Changes to an antibody Fv against MJ0327

The target was MJ0327, an uncharacterized protein from Methanocaldococcus jannaschii: MINMKVAISMDVDKISNSFEDCKYFLIVRIDDNEVKSTKVIFNDESGKKSIVKENVNAIICKNISEENYKKFSKKIEIYHAEGDDVDKNISLFIEGELSKISNP

The starting antibody Fv was: VH: EVQLVQSGAEVKKPGASVKVSCKASGYTFTKSPIHWVRQAPGQGLEWIGYIYPKGGYTTYRRKFQGRVTMTADTSTSTVYMELSSLRSEDTAVYYCARDTSSNERRGPLDYWGQGTLVTVSS VL: DVQVTQSPSSLSASVGDRVTITCRSSQSIYFIFSIKYLSWYLHKPGKAPQLLIYETSTRASGVPDRFSGSGSGTDFTLTISSLQPEDFATYYCQQAYLDIFTFGQGTKVEIK

A model of the two together, with the target as the first chain:
């Protein structure tokens, strides 16, 4: 993977059960199959707008509402997290092993 | 100019609760999380958790989950930490500390309160 | 939970000595979570802790350049190139992993 930004919906140290109600978004920049940097955006009203401004290439989440799926899926690929471990899901994403969400 | 001023020392009996305050000044209160860290006698620093005052988001160390509650009052720029079901091993100096507002840096605690001694004795 | 272990627990040194303190994270993970978010603090009795180093190697404002930090993966070091009288204190590393913050147990630097 080259020059990818991924948003992950987070609760504490785990991937959140809900994209809409997560505590924060972890923005992970991946280049040359390596994690290069991370950024935290707290999930308040301004934080949701900041996700759009970050120009992320992908979202990793367990569940996403139909409304948000329609909002983001036109420009952003949305992947289904496997379990709640962040490092495992980043590894699976880099390896191309995560499934895309096509029906929220 | 950034200051975190904590409430005074407390003496409590086992089973009681304590609520420590931390009043912030000199910066935009809602932009930075406030952490709580304690040091028991003869022990090292122990992270308890943090509160992000905007929206009241909290994260607690698993050891304290269910016994600690953090709240923020944006009108007074004050955070509170309440620890319940106190035990003698909760005797410690409790510090509040400011997290930086940088989204790319998490964990630097650049300004600290003066500390609040909580003594739990029978 | 991620654990952070410091070495040594204590040491004795003289003014002018080079001092090295090591901090090791217990979790072998993608090292951006380990390396970028490690800080060092100085703590003296009766005072609040003082931030020295953040993001592994960046000195906080006003910290003398005799303090330096380095590390990668799970292993990190704080080096004091020439110990001064005011440097006798307890030093703590602190790792941030996602939303969880962990202090090392501390290293007490005492006068020989």
């Amino acid at each position: 993977m080259i020059n990818m930004k991924v948003a992950i919906s987070m609760d504490v140290d785990k991937i959140s059960n809900s994209f809409e109600d997560c505590k924060y978004f972890l923005i992970v920049r991946i280049d040359d199959n390596e994690v290069k940097s991370t950024k935290v955006i707290f999930n308040d009203e301004s934080g949701k707008k900041s996700i759009v401004k970050e120009n992320v290439n992908a979202i990793i989440c367990k569940n996403i509402s139909e409304e948000n799926y329609k909002k983001f899926s036109k420009k952003i690929e949305i992947y289904h997290a496997e379990g709640d471990d962040v490092d495992k899901n980043i590894s699976l994403f880099i390896e191309g092993e995560l499934s895309k969400i096509s029906n929220p | 100019e950034v200051q975190l001023v904590q409430s005074g020392a407390e003496v409590k009996k086992p089973g009681a609760s304590v609520k420590v305050s931390c009043k912030a000044s000199g910066y935009t209160f809602t932009k930075s999380p406030i952490h709580w860290v304690r040091q028991a006698p003869g022990q090292g620093l122990e992270w308890i958790g943090y509160i992000y005052p905007k929206g009241g988001y909290t994260t607690y160390r698993r050891k304290f989950q269910g016994r600690v509650t953090m709240t923020a009052d944006t009108s007074t720029s004050t955070v509170y930490m309440e620890l319940s079901s106190l035990r003698s091993e909760d005797t410690a100096v409790y510090y509040c500390a400011r997290d930086t507002s940088s989204n790319e840096r998490r964990g630097p605690l650049d300004y600290w309160g003066q500390g609040t001694l909580v003594t739990v004795s029978s | 939970d991620v654990q952070v272990t410091q070495s040594p627990s204590s040491l004795s040194a003289s003014v002018g000595d080079r001092v090295t303190i090591t901090c090791r994270s217990s979790q072998s993970i993608y090292f951006i979570f380990s390396i970028k978010y490690l800080s060092w603090y100085l703590h003296k009795p009766g005072k609040a802790p003082q931030l020295l180093i953040y993001e592994t190697s960046t000195r906080a404002s006003g910290v003398p350049d005799r303090f330096s930090g380095s590390g990668s993966g799970t292993d990190f070091t704080l080096t004091i190139s020439s110990l001064q009288p005011e440097d006798f204190a307890t030093y703590y590393c602190q790792q941030a992993y996602l939303d969880i913050f962990t202090f090392g147990q501390g290293t007490k630097v005492e006068i020989k």

Antibody residues are marked HC (heavy chain) or LC (light chain) and numbered sequentially along each chain; unmarked residues belong to the target. The structures were computed rather than measured, so every effect on binding is a prediction too.

The site centred on strands carrying Y24, T38, V40 and F42, flanked by loops and by a helix bearing V86 and D87. At the start, HC P33, HC Y50 and HC Y52 gathered around F42, and HC K54 formed a salt bridge with D44. The third LC loop lay over V12, D13 and Y24, while LC Y30 and LC Y97 met D87. Each design was made from, and compared with, the best so far, called the parent.

The first design combined HC Y52→M and HC T59→W, and the modelled interaction became far weaker. The tyrosine had rested on F42 and the threonine on V12. Afterwards the antibody could not be placed reliably, so there were no new contacts to interpret. Losing an aromatic partner for F42 or crowding in a tryptophan could each have been responsible.

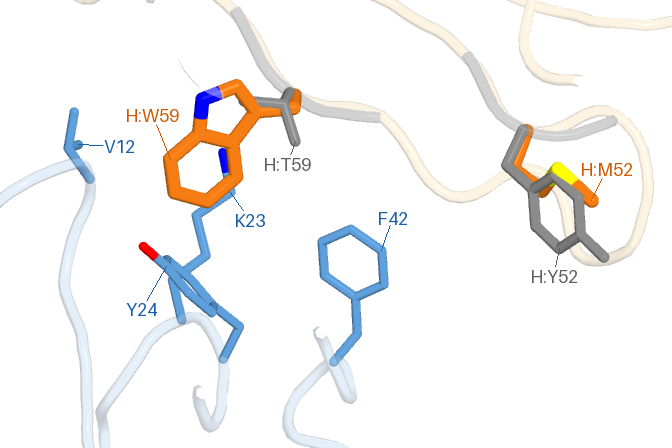
HC T59→W and HC Y52→M near V12, K23, Y24 and F42, with the parent overlaid on the new pose, old side chains gray, new ones orange and target residues blue. Only one of the repeated predictions is pictured each time, with dashes for its possible hydrogen bonds; the discussion ignores those that don't recur across predictions.

HC Y57→F with LC D99→N weakened the modelled interaction. The phenylalanine touched K23, F42 and N43 but lacked the hydroxyl to bond with the N43 backbone, while the asparagine kept Y24 and let go of V12. The antibody also shifted, breaking the HC K54 salt bridge. These lost polar contacts may have mattered.

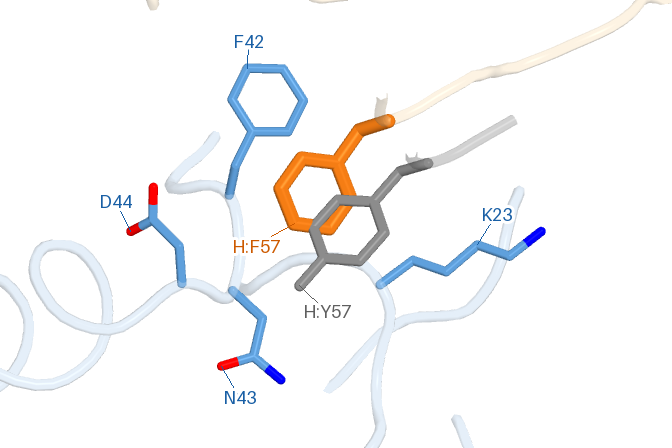
HC Y57→F beside K23, F42, N43 and D44.

With LC D99→L alone, the predicted interaction was weaker. Leucine stayed on Y24 and exchanged V12 for V40, a reasonable setting for a hydrophobic side chain. Across the interface, however, HC P33 left F42 and HC K54 left D44, which probably outweighed any local benefit.

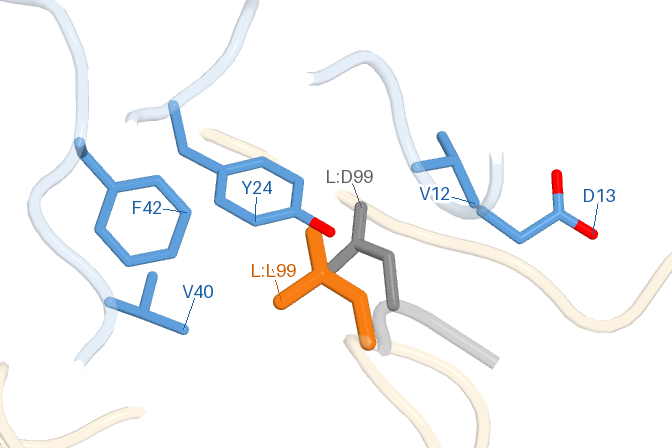
LC D99→L among V12, D13, Y24, V40 and F42.

LC I32→T, LC F33→Q and LC Y97→P together left the modelled interaction about the same. The first two positions had only grazed T38; now the threonine had no lasting contact and the glutamine lay against V35 and K36. Proline gave up the hydrogen bond to D87. In the shifted pose, new contacts from the third HC loop may have made up for the losses.

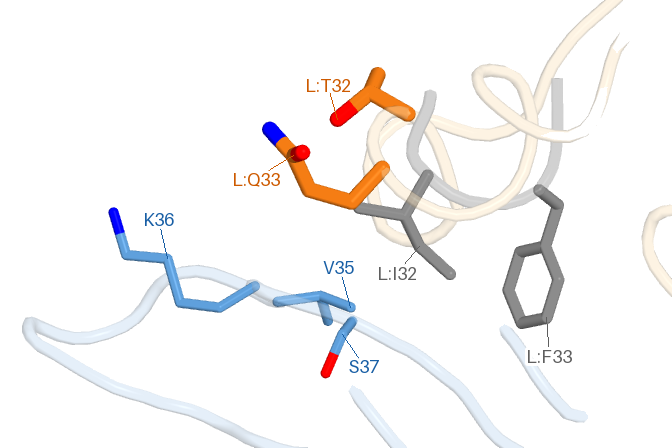
LC F33→Q and LC I32→T near V35, K36 and S37, with the parent overlaid on the new pose.

The next design carried LC I29→S, LC K36→L and LC D99→V, and its predicted strength hardly moved. The first two positions had no steady hold on the target before or after. Valine kept V12 and Y24 and added V40, but the pose moved and HC K54 traded D44 for S46, apparently an even exchange overall.

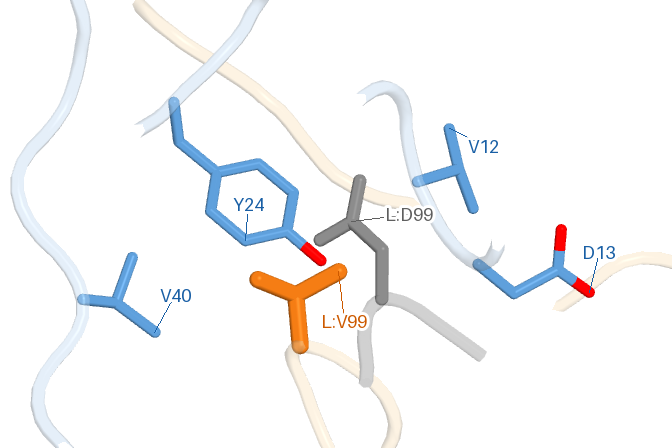
LC D99→V with V12, D13, Y24 and V40.

LC F101→L made the modelled interaction weaker. Neither side chain engaged the target, yet HC K54 lost D44 and HC Y57 lost its bond to N43. The phenylalanine may have supported the binding loops from within the antibody.

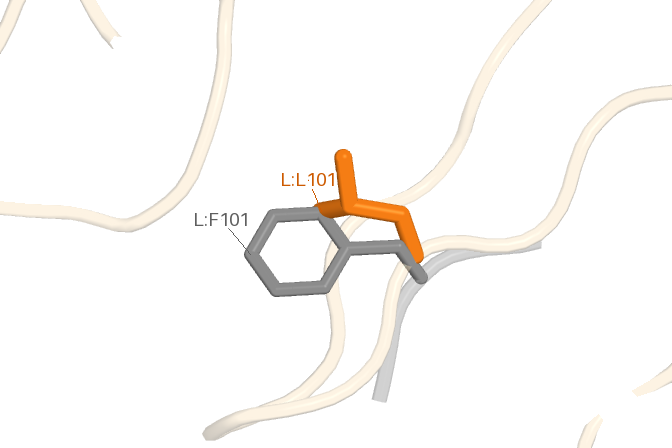
LC F101→L, with no target residue close enough to show.

HC R105→I, LC F31→L and LC T58→N gave a stronger modelled interaction. None of the old residues had made a lasting contact. Now HC I105 lay on V40 and F42 and bonded backbone to backbone with V40, while HC N103 paired likewise with F42, much as a strand joins a sheet. LC L31 reached I90, and LC N58 stayed clear. Isoleucine favors extended backbones and suits a hydrophobic patch, although its share of the gain was not isolated. This design became the parent.

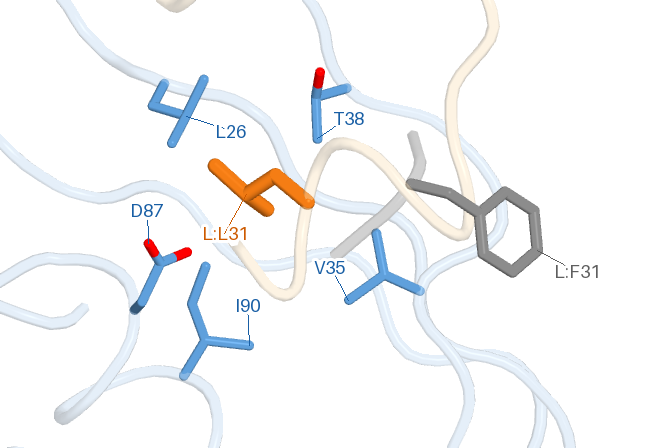
LC F31→L near L26, V35, T38, D87 and I90, with the previous parent overlaid on the new pose.

On this parent, HC N103→G weakened the predicted interaction. The bond to F42 survived, as it needed only backbone, but the pose shifted, LC L31 came off I90, and HC R106 approached the similarly charged K39. The cost therefore seemed indirect.

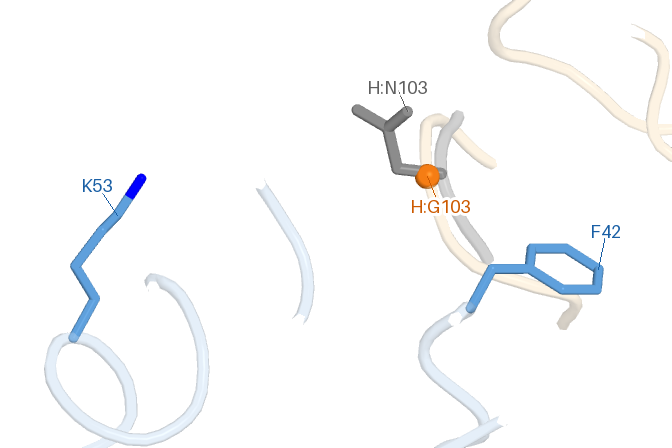
HC N103→G with F42 and K53.

Pairing HC I105→M with LC K36→N made little difference to the modelled interaction. Methionine reproduced the backbone bond and the packing on V40 and F42, suggesting that either hydrophobic side chain would serve. LC position 36 remained off the target.

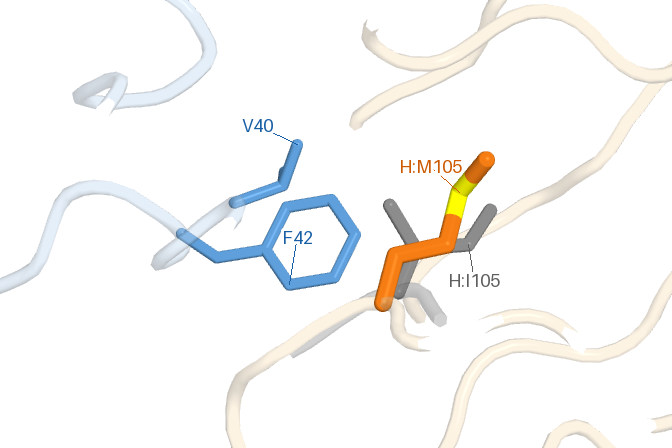
HC I105→M against V40 and F42.

The modelled interaction grew stronger with HC P108→E. Neither residue held the target directly, but LC L31 gained a backbone bond to D87 and contact with S91, and LC L98 reached M10. Replacing proline may have let the loops settle differently, though the contacts did not reveal how. The change was carried forward.

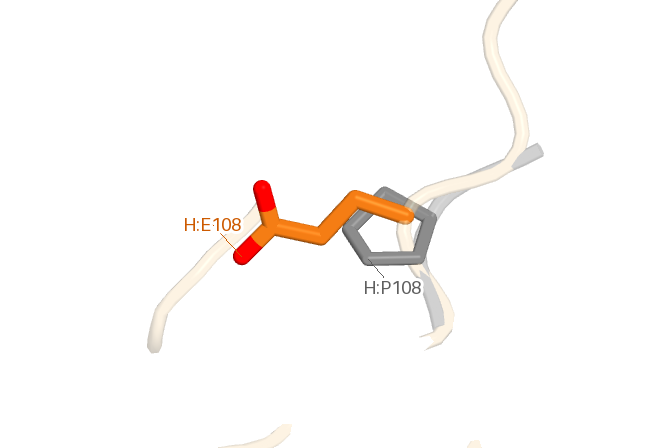
HC P108→E, with no target residue near enough to draw.

HC N103→G then came up in the new parent, and the predicted interaction was essentially unchanged. Glycine again kept the backbone bond to F42. This time LC L31 held on to I90, and HC Y52 and HC K54 added contacts with D44, while LC L98 lost M10. The effect of this glycine evidently depended on its background.

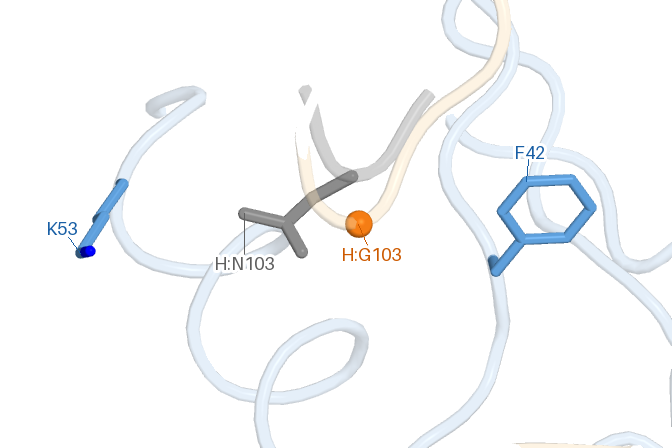
HC N103→G near F42 and K53.

Combining HC G55→K, HC N103→G and LC Y30→S strengthened the modelled interaction. The lysine reached D44, which glycine had not, putting another positive charge by that acid. The serine hydrogen-bonded to D87 where tyrosine had simply leaned on it. HC G103 kept its bond to F42, and HC Y52 bonded to D44. Since HC N103→G alone had been neutral on this parent, the gain probably needed one or both of the other changes. All three were kept.

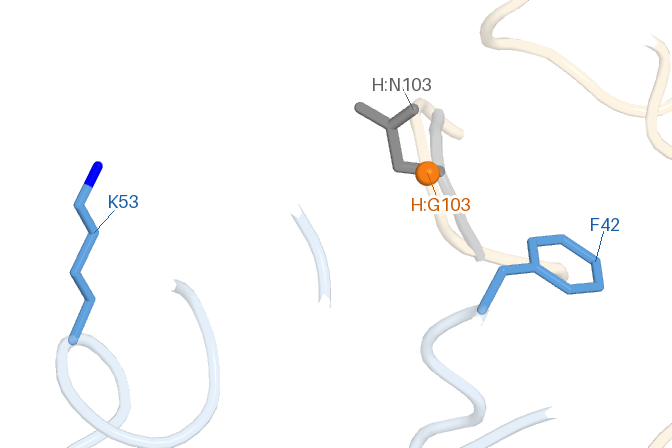
HC N103→G alongside F42 and K53.

With HC G103→R, LC S30→R and LC I32→H, the modelled interaction stayed level. HC R103 preserved the backbone pairing, and LC R30 turned the hydrogen bond with D87 into a salt bridge. Histidine, however, only brushed V35, whereas isoleucine had lain against T38, V86 and I90, and LC L31 lost contacts on the helix. Better charge pairing may have offset poorer packing.

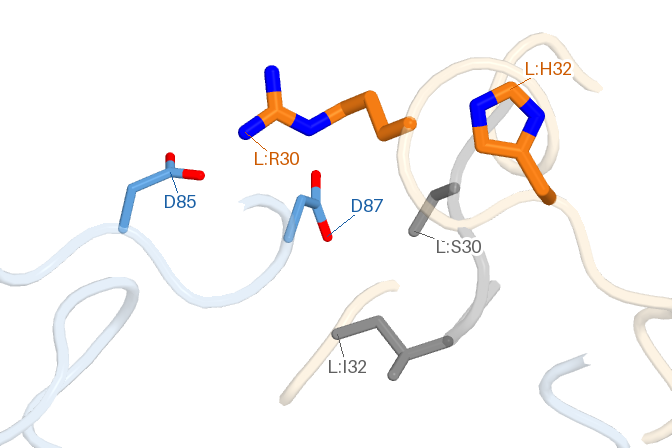
LC I32→H and LC S30→R near D85 and D87, with the parent overlaid on the new pose.

HC I105→M by itself left the predicted strength much as it was. Methionine again matched isoleucine at V40 and F42, with contacts traded elsewhere, so the position appeared not to require a branched side chain. The parent kept its isoleucine.

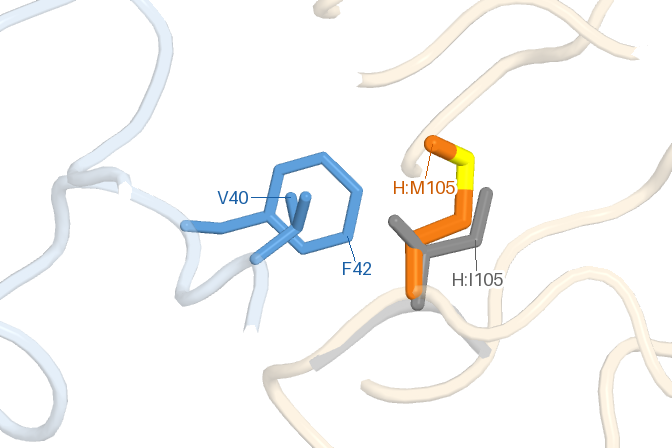
HC I105→M beside V40 and F42.

HC Y50→L, HC Y57→Q and LC S30→N made the modelled interaction far weaker. Leucine still touched F42, glutamine kept the N43 bond while moving from K23 to F42, and asparagine still bonded to D87. Around D44, packing and the HC Y52 hydrogen bond disappeared, although HC K55 gained a salt bridge; HC K54 also came near the positive K49. These exchanges did not fully explain so large a drop, but removing aromatic rings beside F42 was a plausible cause.

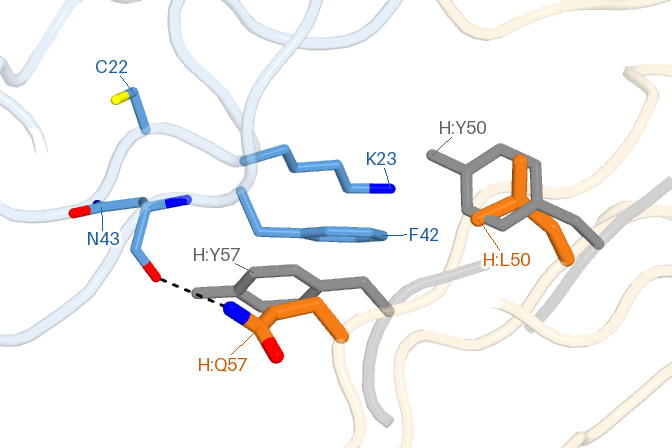
HC Y57→Q and HC Y50→L with C22, K23, F42 and N43.

After LC I29→K and LC I35→P, the modelled interaction was stronger. Neither isoleucine had engaged the target; the lysine only skimmed D87 and the proline made no lasting contact. Their neighbours even lost some contacts, leaving the gain unexplained. Attraction to the acid or a stiffer loop might have contributed. Both changes passed into the parent.

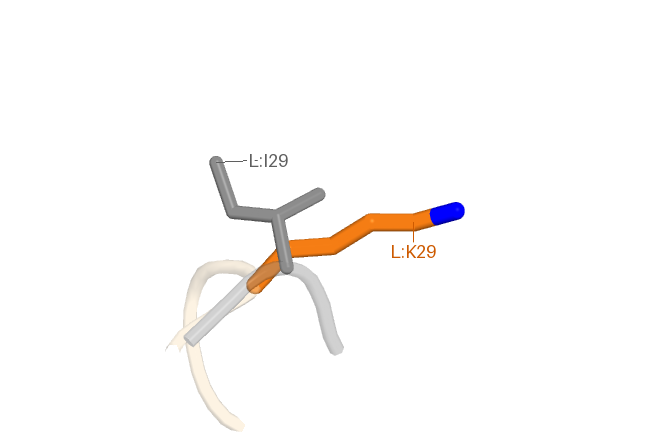
LC I29→K, with no target residue within drawing range.

HC K31→S with LC I32→V had no appreciable effect on the modelled interaction. Serine gave up only a glancing touch on S46. Valine kept the packing on L26 and V86 and added a backbone bond to D87, perhaps balanced by HC K55 leaving D44 and LC L31 leaving I90. The parent was retained.

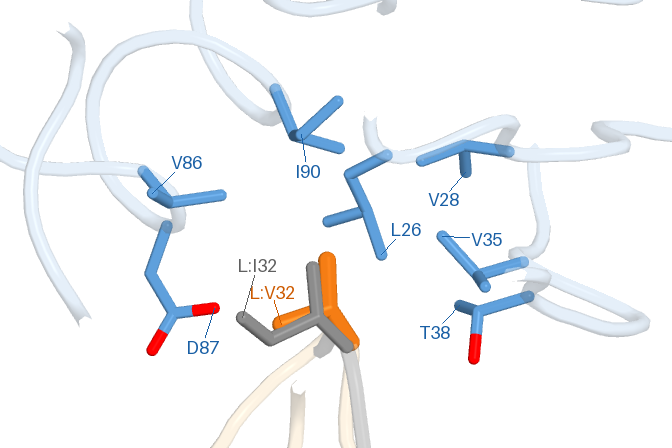
LC I32→V among L26, V28, V35, T38, V86, D87 and I90.

The best design overall carried HC G55→K, HC N103→G, HC R105→I and HC P108→E, with LC I29→K, LC Y30→S, LC F31→L, LC I35→P and LC T58→N. Its interface was modelled with confidence, and its predicted interaction was far stronger than at the start.

Its sequence was: VH: EVQLVQSGAEVKKPGASVKVSCKASGYTFTKSPIHWVRQAPGQGLEWIGYIYPKKGYTTYRRKFQGRVTMTADTSTSTVYMELSSLRSEDTAVYYCARDTSSGEIRGELDYWGQGTLVTVSS VL: DVQVTQSPSSLSASVGDRVTITCRSSQSKSLIFSPKYLSWYLHKPGKAPQLLIYETSNRASGVPDRFSGSGSGTDFTLTISSLQPEDFATYYCQQAYLDIFTFGQGTKVEIK

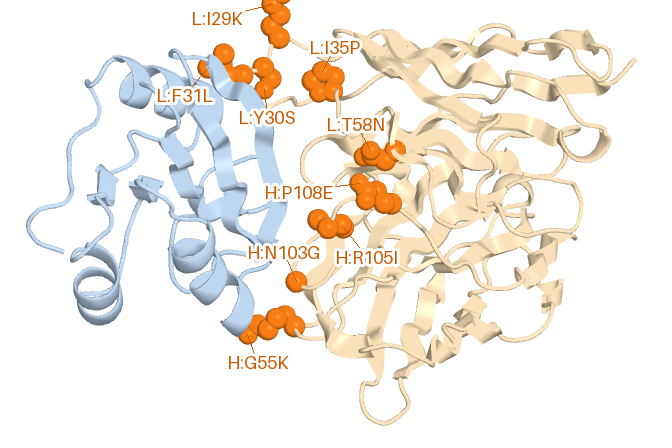
The whole final complex, with the target pale blue, the antibody pale orange and side chains that differ from the start as orange spheres.

Against this target, the predictions favored a third HC loop that paired its backbone with V40 and F42. HC position 105 suited a hydrophobic side chain, isoleucine or methionine, whereas HC position 103 made its bond as asparagine, glycine or arginine. They also favored keeping HC Y50, HC Y52 and HC Y57 around F42, with lysines at HC positions 54 and 55 facing D44. On the helix side, the preferred arrangement was a hydrogen-bond donor at LC position 30 for D87, followed by aliphatic residues at LC positions 31 and 32 for I90, V86 and L26. Most of these features arrived in groups, so their separate contributions remained uncertain.

The predictions argued most against replacing those HC tyrosines, since every design that did so fared worse, though always with other changes present. Making LC D99 hydrophobic brought no benefit either. Finally, residues without target contacts still counted: the models preferred glutamate to proline at HC position 108 and phenylalanine to leucine at LC position 101, probably because of how they positioned the loops that met the target.